Fitting a nanobody to an acidic helical surface

A surface that mixes carboxylates with exposed hydrophobic groups poses a chemical problem: a binder must cover the greasy parts without stripping water from charges it cannot pair. The target here, a SiaC family regulatory phosphoprotein domain-containing protein from Cytophagales, offered such a site, with aspartates and glutamates set among leucines and phenylalanines, mostly on helices. All structures and binding outcomes below were computed, and none was measured.

The target sequence, possibly one domain of the protein: MENLSIEPSKFSPQVDFDGDTGSLEIKGASFMEHPLEFYDPILAWLDQFAKVPHPKSTLKVHLSYFNSGSSGIIFDIFQLLEEKAAMSPVSIEWHVDPNDEEMLAEGEEFKECFEKLDFNIIQN

The starting nanobody: QVQLQESGGGLVQPGGSLRLSCAASGFISDIRNMRWYRQAPGEEREFVAFIYDPRGYINYADSVKGRFTISRDNGKNTLYLQMNSLKPEDTAVYFCVAISGGSPYSWGQGTQVTVSS

Residues are numbered sequentially along each chain, without an antibody numbering scheme. In the starting model, the binder's CDR2 loop gathered Phe50, Tyr52 and Tyr57 around target Phe75. Asn33 and Arg35 of CDR1 and Tyr105 of CDR3 made polar contacts with target Asp76, while framework residues Tyr37 and Trp107 lay against target Leu36. Each candidate was made from the best design so far, the incumbent, and compared with it.

The first candidate carried Tyr52→Ser in CDR2, a mutation predicted to be helpful, and it became the incumbent. The tyrosine had touched target Phe75, Cys113 and Phe114, whereas serine kept only Phe75. Elsewhere, binder Tyr57 reached target Phe110, and binder Asn33 gained a hydrogen bond to target Gln79. Binder Arg32 switched its salt bridge from target Glu82 to Glu83, and binder Arg55 let go of target Glu112. Removing a bulky ring may have let the surrounding residues settle more comfortably.

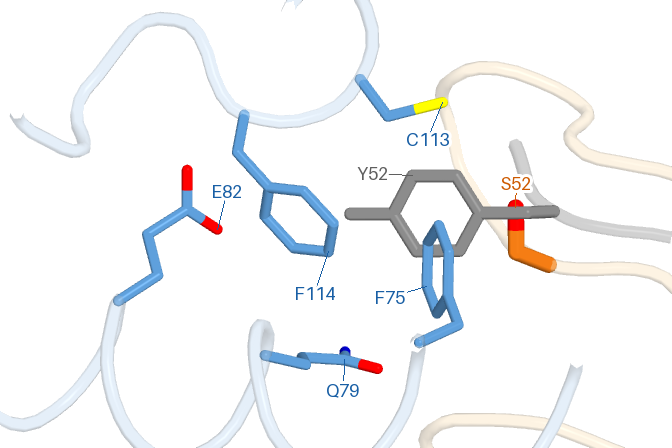
Binder Tyr52→Ser, with the old side chain in gray, the new one in orange, and target residues including Phe75, Cys113 and Phe114 in blue. The close-ups each come from a single predicted structure, whose polar contacts are dashed; the text follows the consensus of the predictions, so the two can differ.

Gly101→Ser, in CDR3, was predicted to be helpful and was carried forward. Both glycine and serine merely grazed target Asp47, and binder Asn59 lost a hydrogen bond to the backbone of target Ser68. These contacts did not explain the gain.

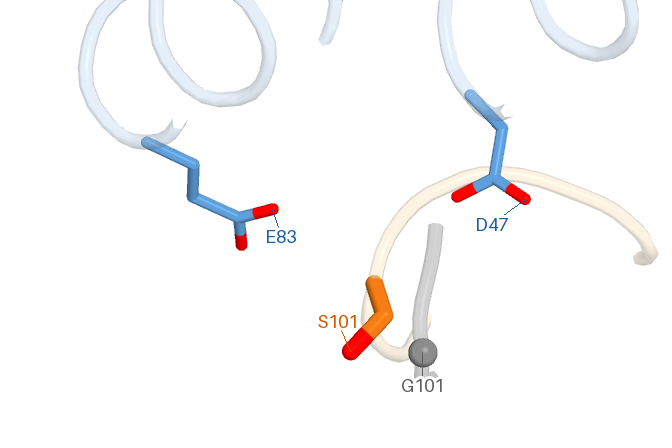
Binder Gly101→Ser, shown with target Asp47 and Glu83.

For Tyr57→Glu in CDR2, the predicted effect was severely harmful, and the incumbent stayed. Tyrosine had rested against target Phe75, Glu109, Phe110 and Cys113, but glutamate retained only Cys113. Binder Asn33 and Arg55 also lost touch with target Phe75. The likely cost was the loss of a broad aromatic surface, perhaps compounded by bringing a negative charge toward target Glu109.

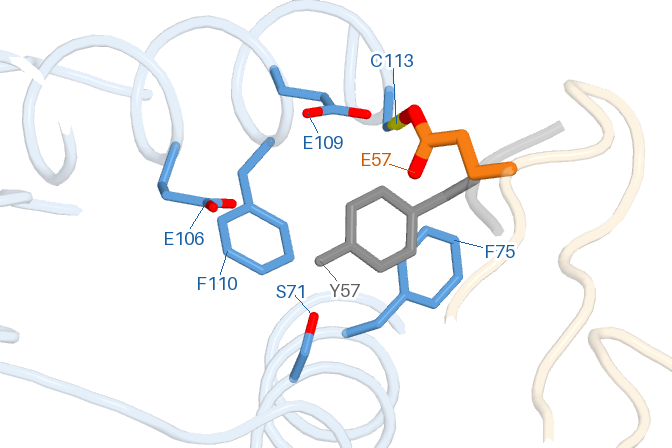
Binder Tyr57→Glu, shown with target Phe75, Glu109, Phe110 and Cys113.

The next candidate combined Asn33→Tyr in CDR1 with Ser52→Tyr and Arg55→Lys in CDR2. It was predicted to be very harmful and was discarded. In the incumbent, all three positions touched target Phe75. Binder Asn33 also hydrogen-bonded to target Asp76 and Gln79, and binder Arg55 formed a salt bridge with target Glu82. The candidate could not be placed reliably on the target, so its contacts were unknown. Restoring Tyr52 undid an earlier gain, and two added rings could have crowded the interface, but no single mutation could be blamed.

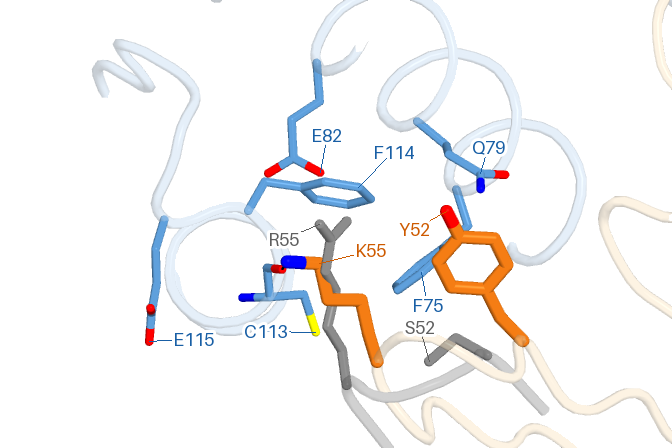
Binder Arg55→Lys and Ser52→Tyr, shown with target Phe75, Glu82, Cys113 and Phe114.

Phe50→Ser, also in CDR2, was rejected as highly harmful in the prediction. The phenylalanine had covered target Gly72 and Phe75, and with serine no trustworthy arrangement of the complex emerged. A glycine leaves a helix surface open to a flat ring, so Phe50 probably supplied a close hydrophobic fit that a small polar group could not replace.

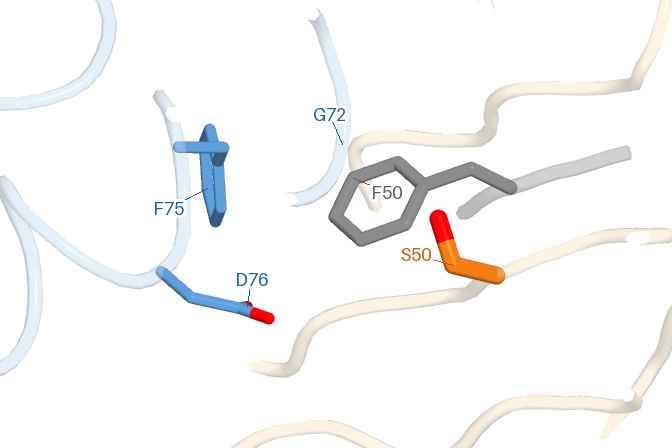
Binder Phe50→Ser, shown with target Gly72, Phe75 and Asp76.

Asn33→Gly, Asn59→Ile and Tyr105→Phe, one in each CDR, were together predicted to be harmful and were not kept. Glycine gave up Asn33's hydrogen bonds to target Asp76 and Gln79, along with its contact with Phe75. Isoleucine touched target Ser68 and Ser71 but lacked the asparagine's hydrogen bond to Ser71. Phenylalanine stayed against target Leu36 and Leu43 and added Asp40, yet had no hydroxyl for Asp76. New contacts elsewhere, including binder Arg32 with target Leu80, did not compensate. Depriving polar target groups of partners was a plausible cause, though each mutation's share was unknown.

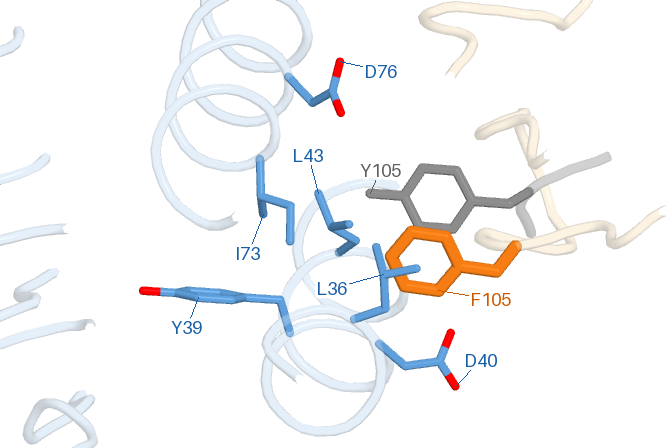
Binder Tyr105→Phe, shown with target Leu36, Asp40, Leu43 and Asp76.

Tyr57→His was predicted to be strongly harmful, leaving the incumbent in place. Histidine still met target Phe75, Glu109 and Cys113 but missed Phe110, and binder Asn33 and Arg55 again came away from target Phe75. A smaller, more polar ring was apparently a poor substitute on this largely hydrophobic patch.

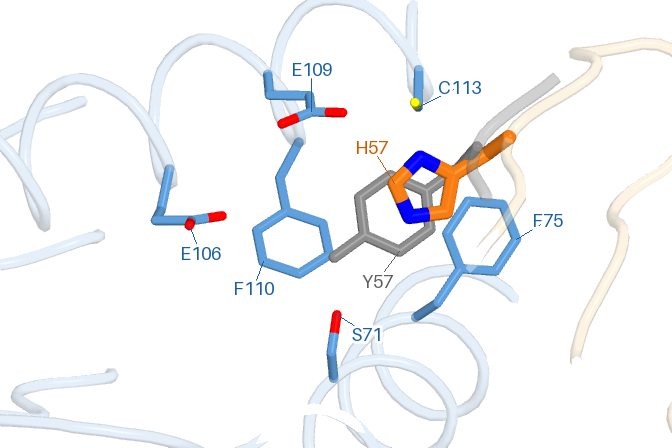
Binder Tyr57→His, shown with target Phe75, Glu109, Phe110 and Cys113.

At the same position, Tyr57→Leu was predicted to be harmful, though less so than glutamate or histidine, and was dropped. Leucine held on to target Phe75 and Glu109 and lost Phe110 and Cys113, without disturbing other contacts. Taken together, the replacements suggested that hydrophobic character did part of the job here, while tyrosine's size and shape did the rest.

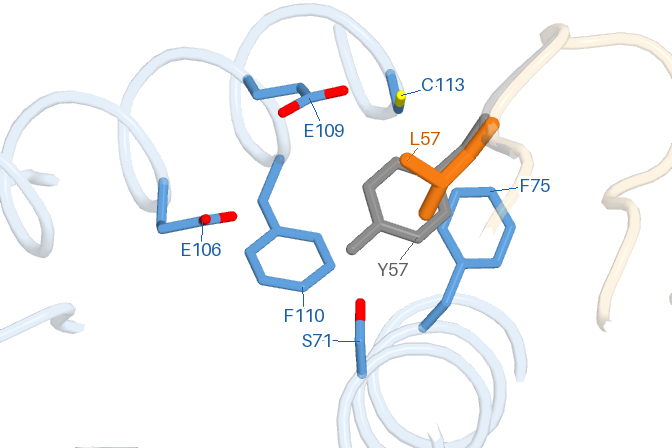
Binder Tyr57→Leu, shown with target Phe75, Glu109, Phe110 and Cys113.

With Ser52→Leu in CDR2, the predicted result was very harmful, so serine remained. Either side chain touched target Phe75, but with leucine present, binder Asn33 and Arg55 lost that ring, and Arg55 also lost target Phe114. Binder Arg32 picked up target Leu80. Since serine had now outperformed both tyrosine and leucine, position 52 seemed to need a small residue that left room for its neighbours.

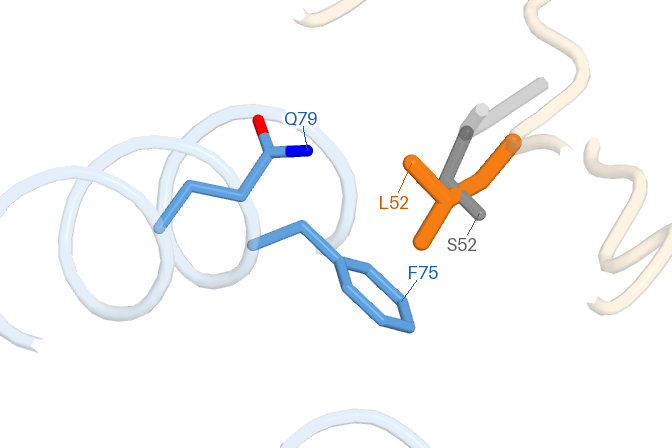
Binder Ser52→Leu, shown with target Phe75 and Gln79.

Pairing Arg55→Lys in CDR2 with Ser103→Ala in CDR3 was predicted to be helpful, and both entered the incumbent. Lysine reproduced the arginine's interactions with the target: contact with Phe75, Cys113 and Phe114, a salt bridge to Glu82, and a hydrogen bond to the Cys113 backbone. Both residues offer a hydrocarbon stem with a positive tip, which suits a greasy patch beside an acid. Alanine lost the serine's contact with target Ala44, while binder Asp53 gained a backbone hydrogen bond to target Gln79. Neither mutation was tested alone, so the credit belonged to the pair.

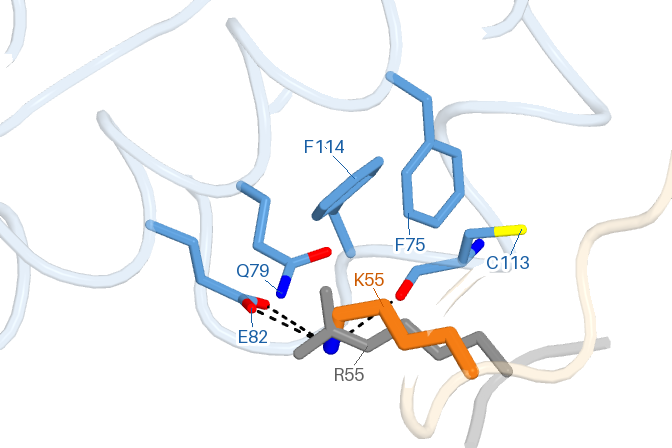
Binder Arg55→Lys, shown with target Phe75, Glu82, Cys113 and Phe114.

Pro104→Leu in CDR3 was adopted after being predicted to be helpful. Proline had only brushed target Asp40, and leucine made no lasting contact. However, binder Ala103 now met target Leu43 and Asp47, and binder Arg35 gained a hydrogen bond to the backbone of target Gly72. In exchange, binder Ile99 left target Leu43, and binder Gly102 lost a backbone hydrogen bond to target Asp47. The benefit was probably indirect, with the loop adjusting once proline no longer constrained its backbone.

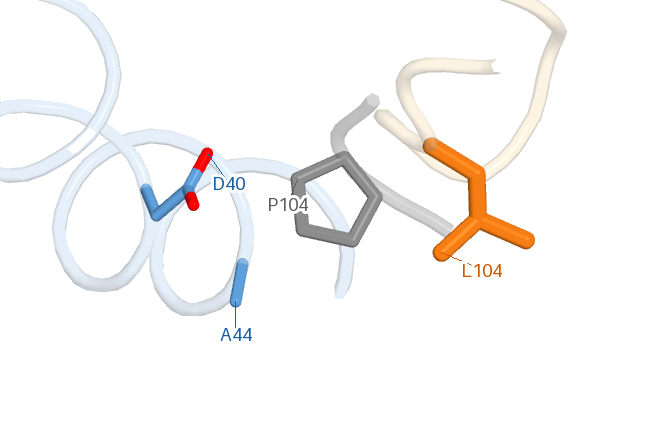
Binder Pro104→Leu, shown with target Asp40 and Ala44.

Asn59→Phe in CDR2 was predicted to be severely harmful and was set aside. The ring traded a hydrogen bond to target Ser71 for contact with Ser71, Gly72 and Phe75. Meanwhile binder Lys55 lost target Phe75 and its salt bridge to Glu82, and binder Arg35 lost its bond to target Gly72. The large ring seemed to win its own contacts at the expense of more valuable ones.

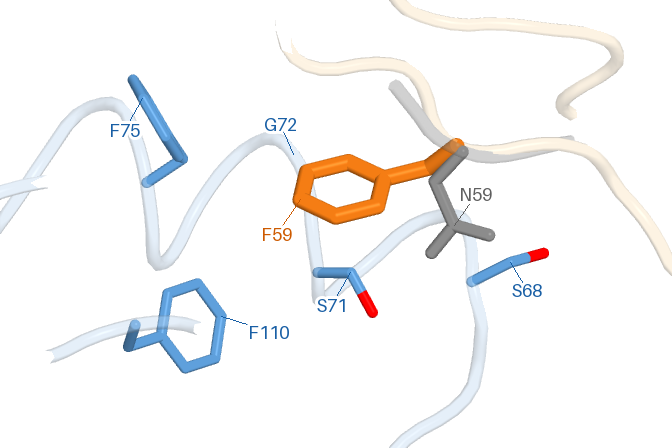
Binder Asn59→Phe, shown with target Ser71, Gly72 and Phe75.

The CDR3 mutation Gly102→His was predicted to be harmless but of no clear benefit, so the incumbent was retained. Glycine had skimmed target Asp47, and histidine made only glancing contact with Asp47 and Lys51. Binder Arg35 lost its bond to target Gly72, and binder Ala103 left target Asp47, at no evident net cost. This position probably lay at the rim, where a larger side chain had room.

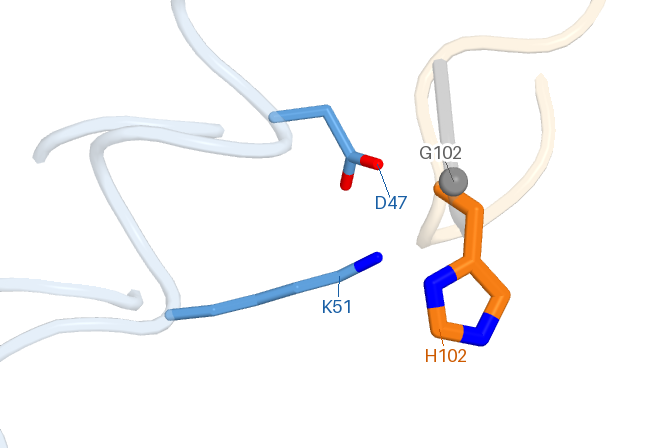
Binder Gly102→His, shown with target Asp47 and Lys51.

In CDR1, Arg35→His was predicted to be highly harmful and went no further. Arginine had formed a salt bridge with target Asp76 and a hydrogen bond to the Gly72 backbone. Histidine still touched Gly72 and hydrogen-bonded to Asp76, but the salt bridge disappeared. Binder Glu44 also came close to the like-charged target Glu37, and binder Asp53 lost its bond to target Gln79. Being shorter and mostly neutral, histidine presumably could not offset the aspartate's charge.

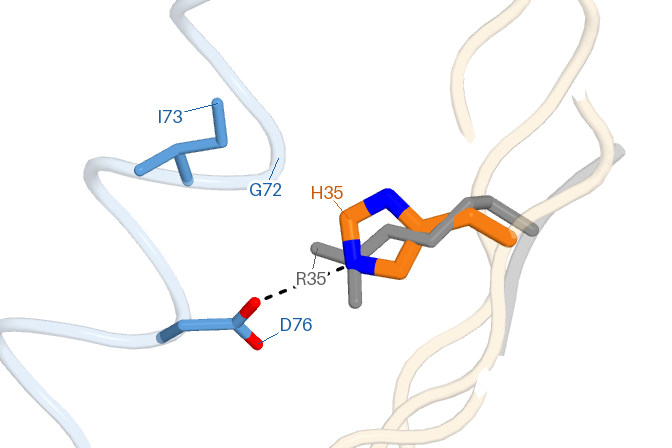
Binder Arg35→His, shown with target Gly72, Ile73 and Asp76.

Another candidate joined Pro54→Lys and Asn59→Gln in CDR2 with Gly102→Ser in CDR3. The combination was predicted to be helpful and became the incumbent. Lysine lightly touched target Phe75, where proline had made no steady contact. Glutamine leaned on target Ser71 without the former hydrogen bond, and serine, like glycine, only grazed target Asp47. Binder Tyr60 gained a backbone hydrogen bond to target Ser68, and binder Arg32 settled against target Glu83. Binder Asn33 and Asp53 lost their bonds to target Gln79, and binder Ala103 left target Asp47. Added positive charge may have suited the acidic site, but these mixed changes neither explained the gain nor singled out a mutation.

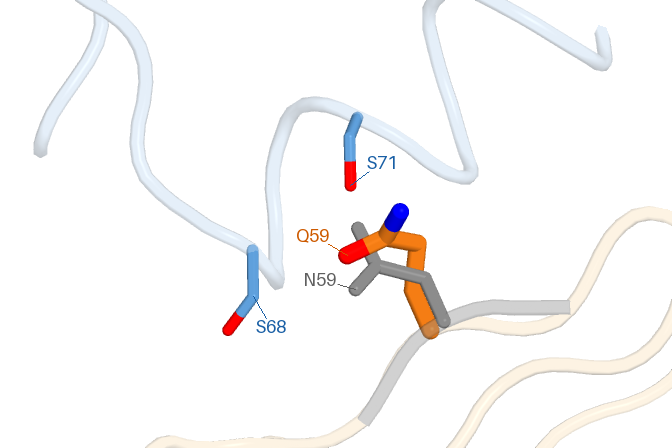
Binder Asn59→Gln, shown with target Ser68 and Ser71.

That candidate was the best overall, and was predicted to be far better than the starting nanobody. It carried Tyr52→Ser, Pro54→Lys, Arg55→Lys, Asn59→Gln, Gly101→Ser, Gly102→Ser, Ser103→Ala and Pro104→Leu, and its interface was modelled with confidence.

Its sequence: QVQLQESGGGLVQPGGSLRLSCAASGFISDIRNMRWYRQAPGEEREFVAFISDKKGYIQYADSVKGRFTISRDNGKNTLYLQMNSLKPEDTAVYFCVAISSSALYSWGQGTQVTVSS

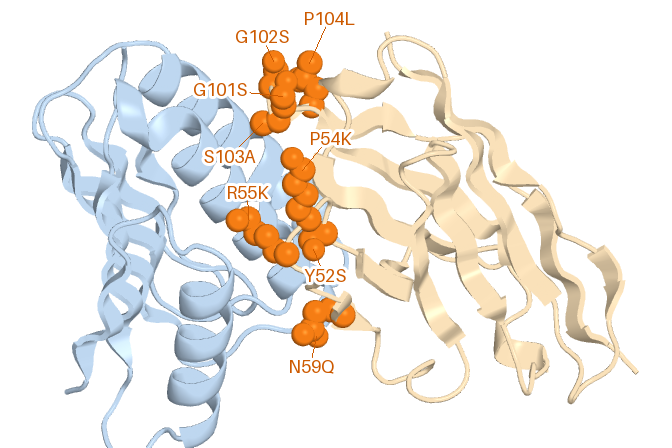
The whole final complex, with the target in pale blue, the binder in pale orange, and side chains that differ from the start as orange spheres.

Around target Phe75, the predictions favored large aromatic residues at binder positions 50 and 57, a small residue at 52, and a long, positive side chain at 55 that could also reach target Glu82. At target Asp76, they favored arginine at binder position 35, probably supported by hydrogen bonds from Asn33 and Tyr105, although those two were changed only in combinations. Binder Tyr37 and Trp107 covered target Leu36 in both the starting and final models but were never varied. Binder positions 101 to 104 touched the target lightly and offered room for adjustment, and position 59 accommodated either asparagine or glutamine. The predictions argued against bulk at 52, a large ring at 59, smaller or more polar replacements for Phe50 and Tyr57, and leaving target Asp76 without a positively charged partner.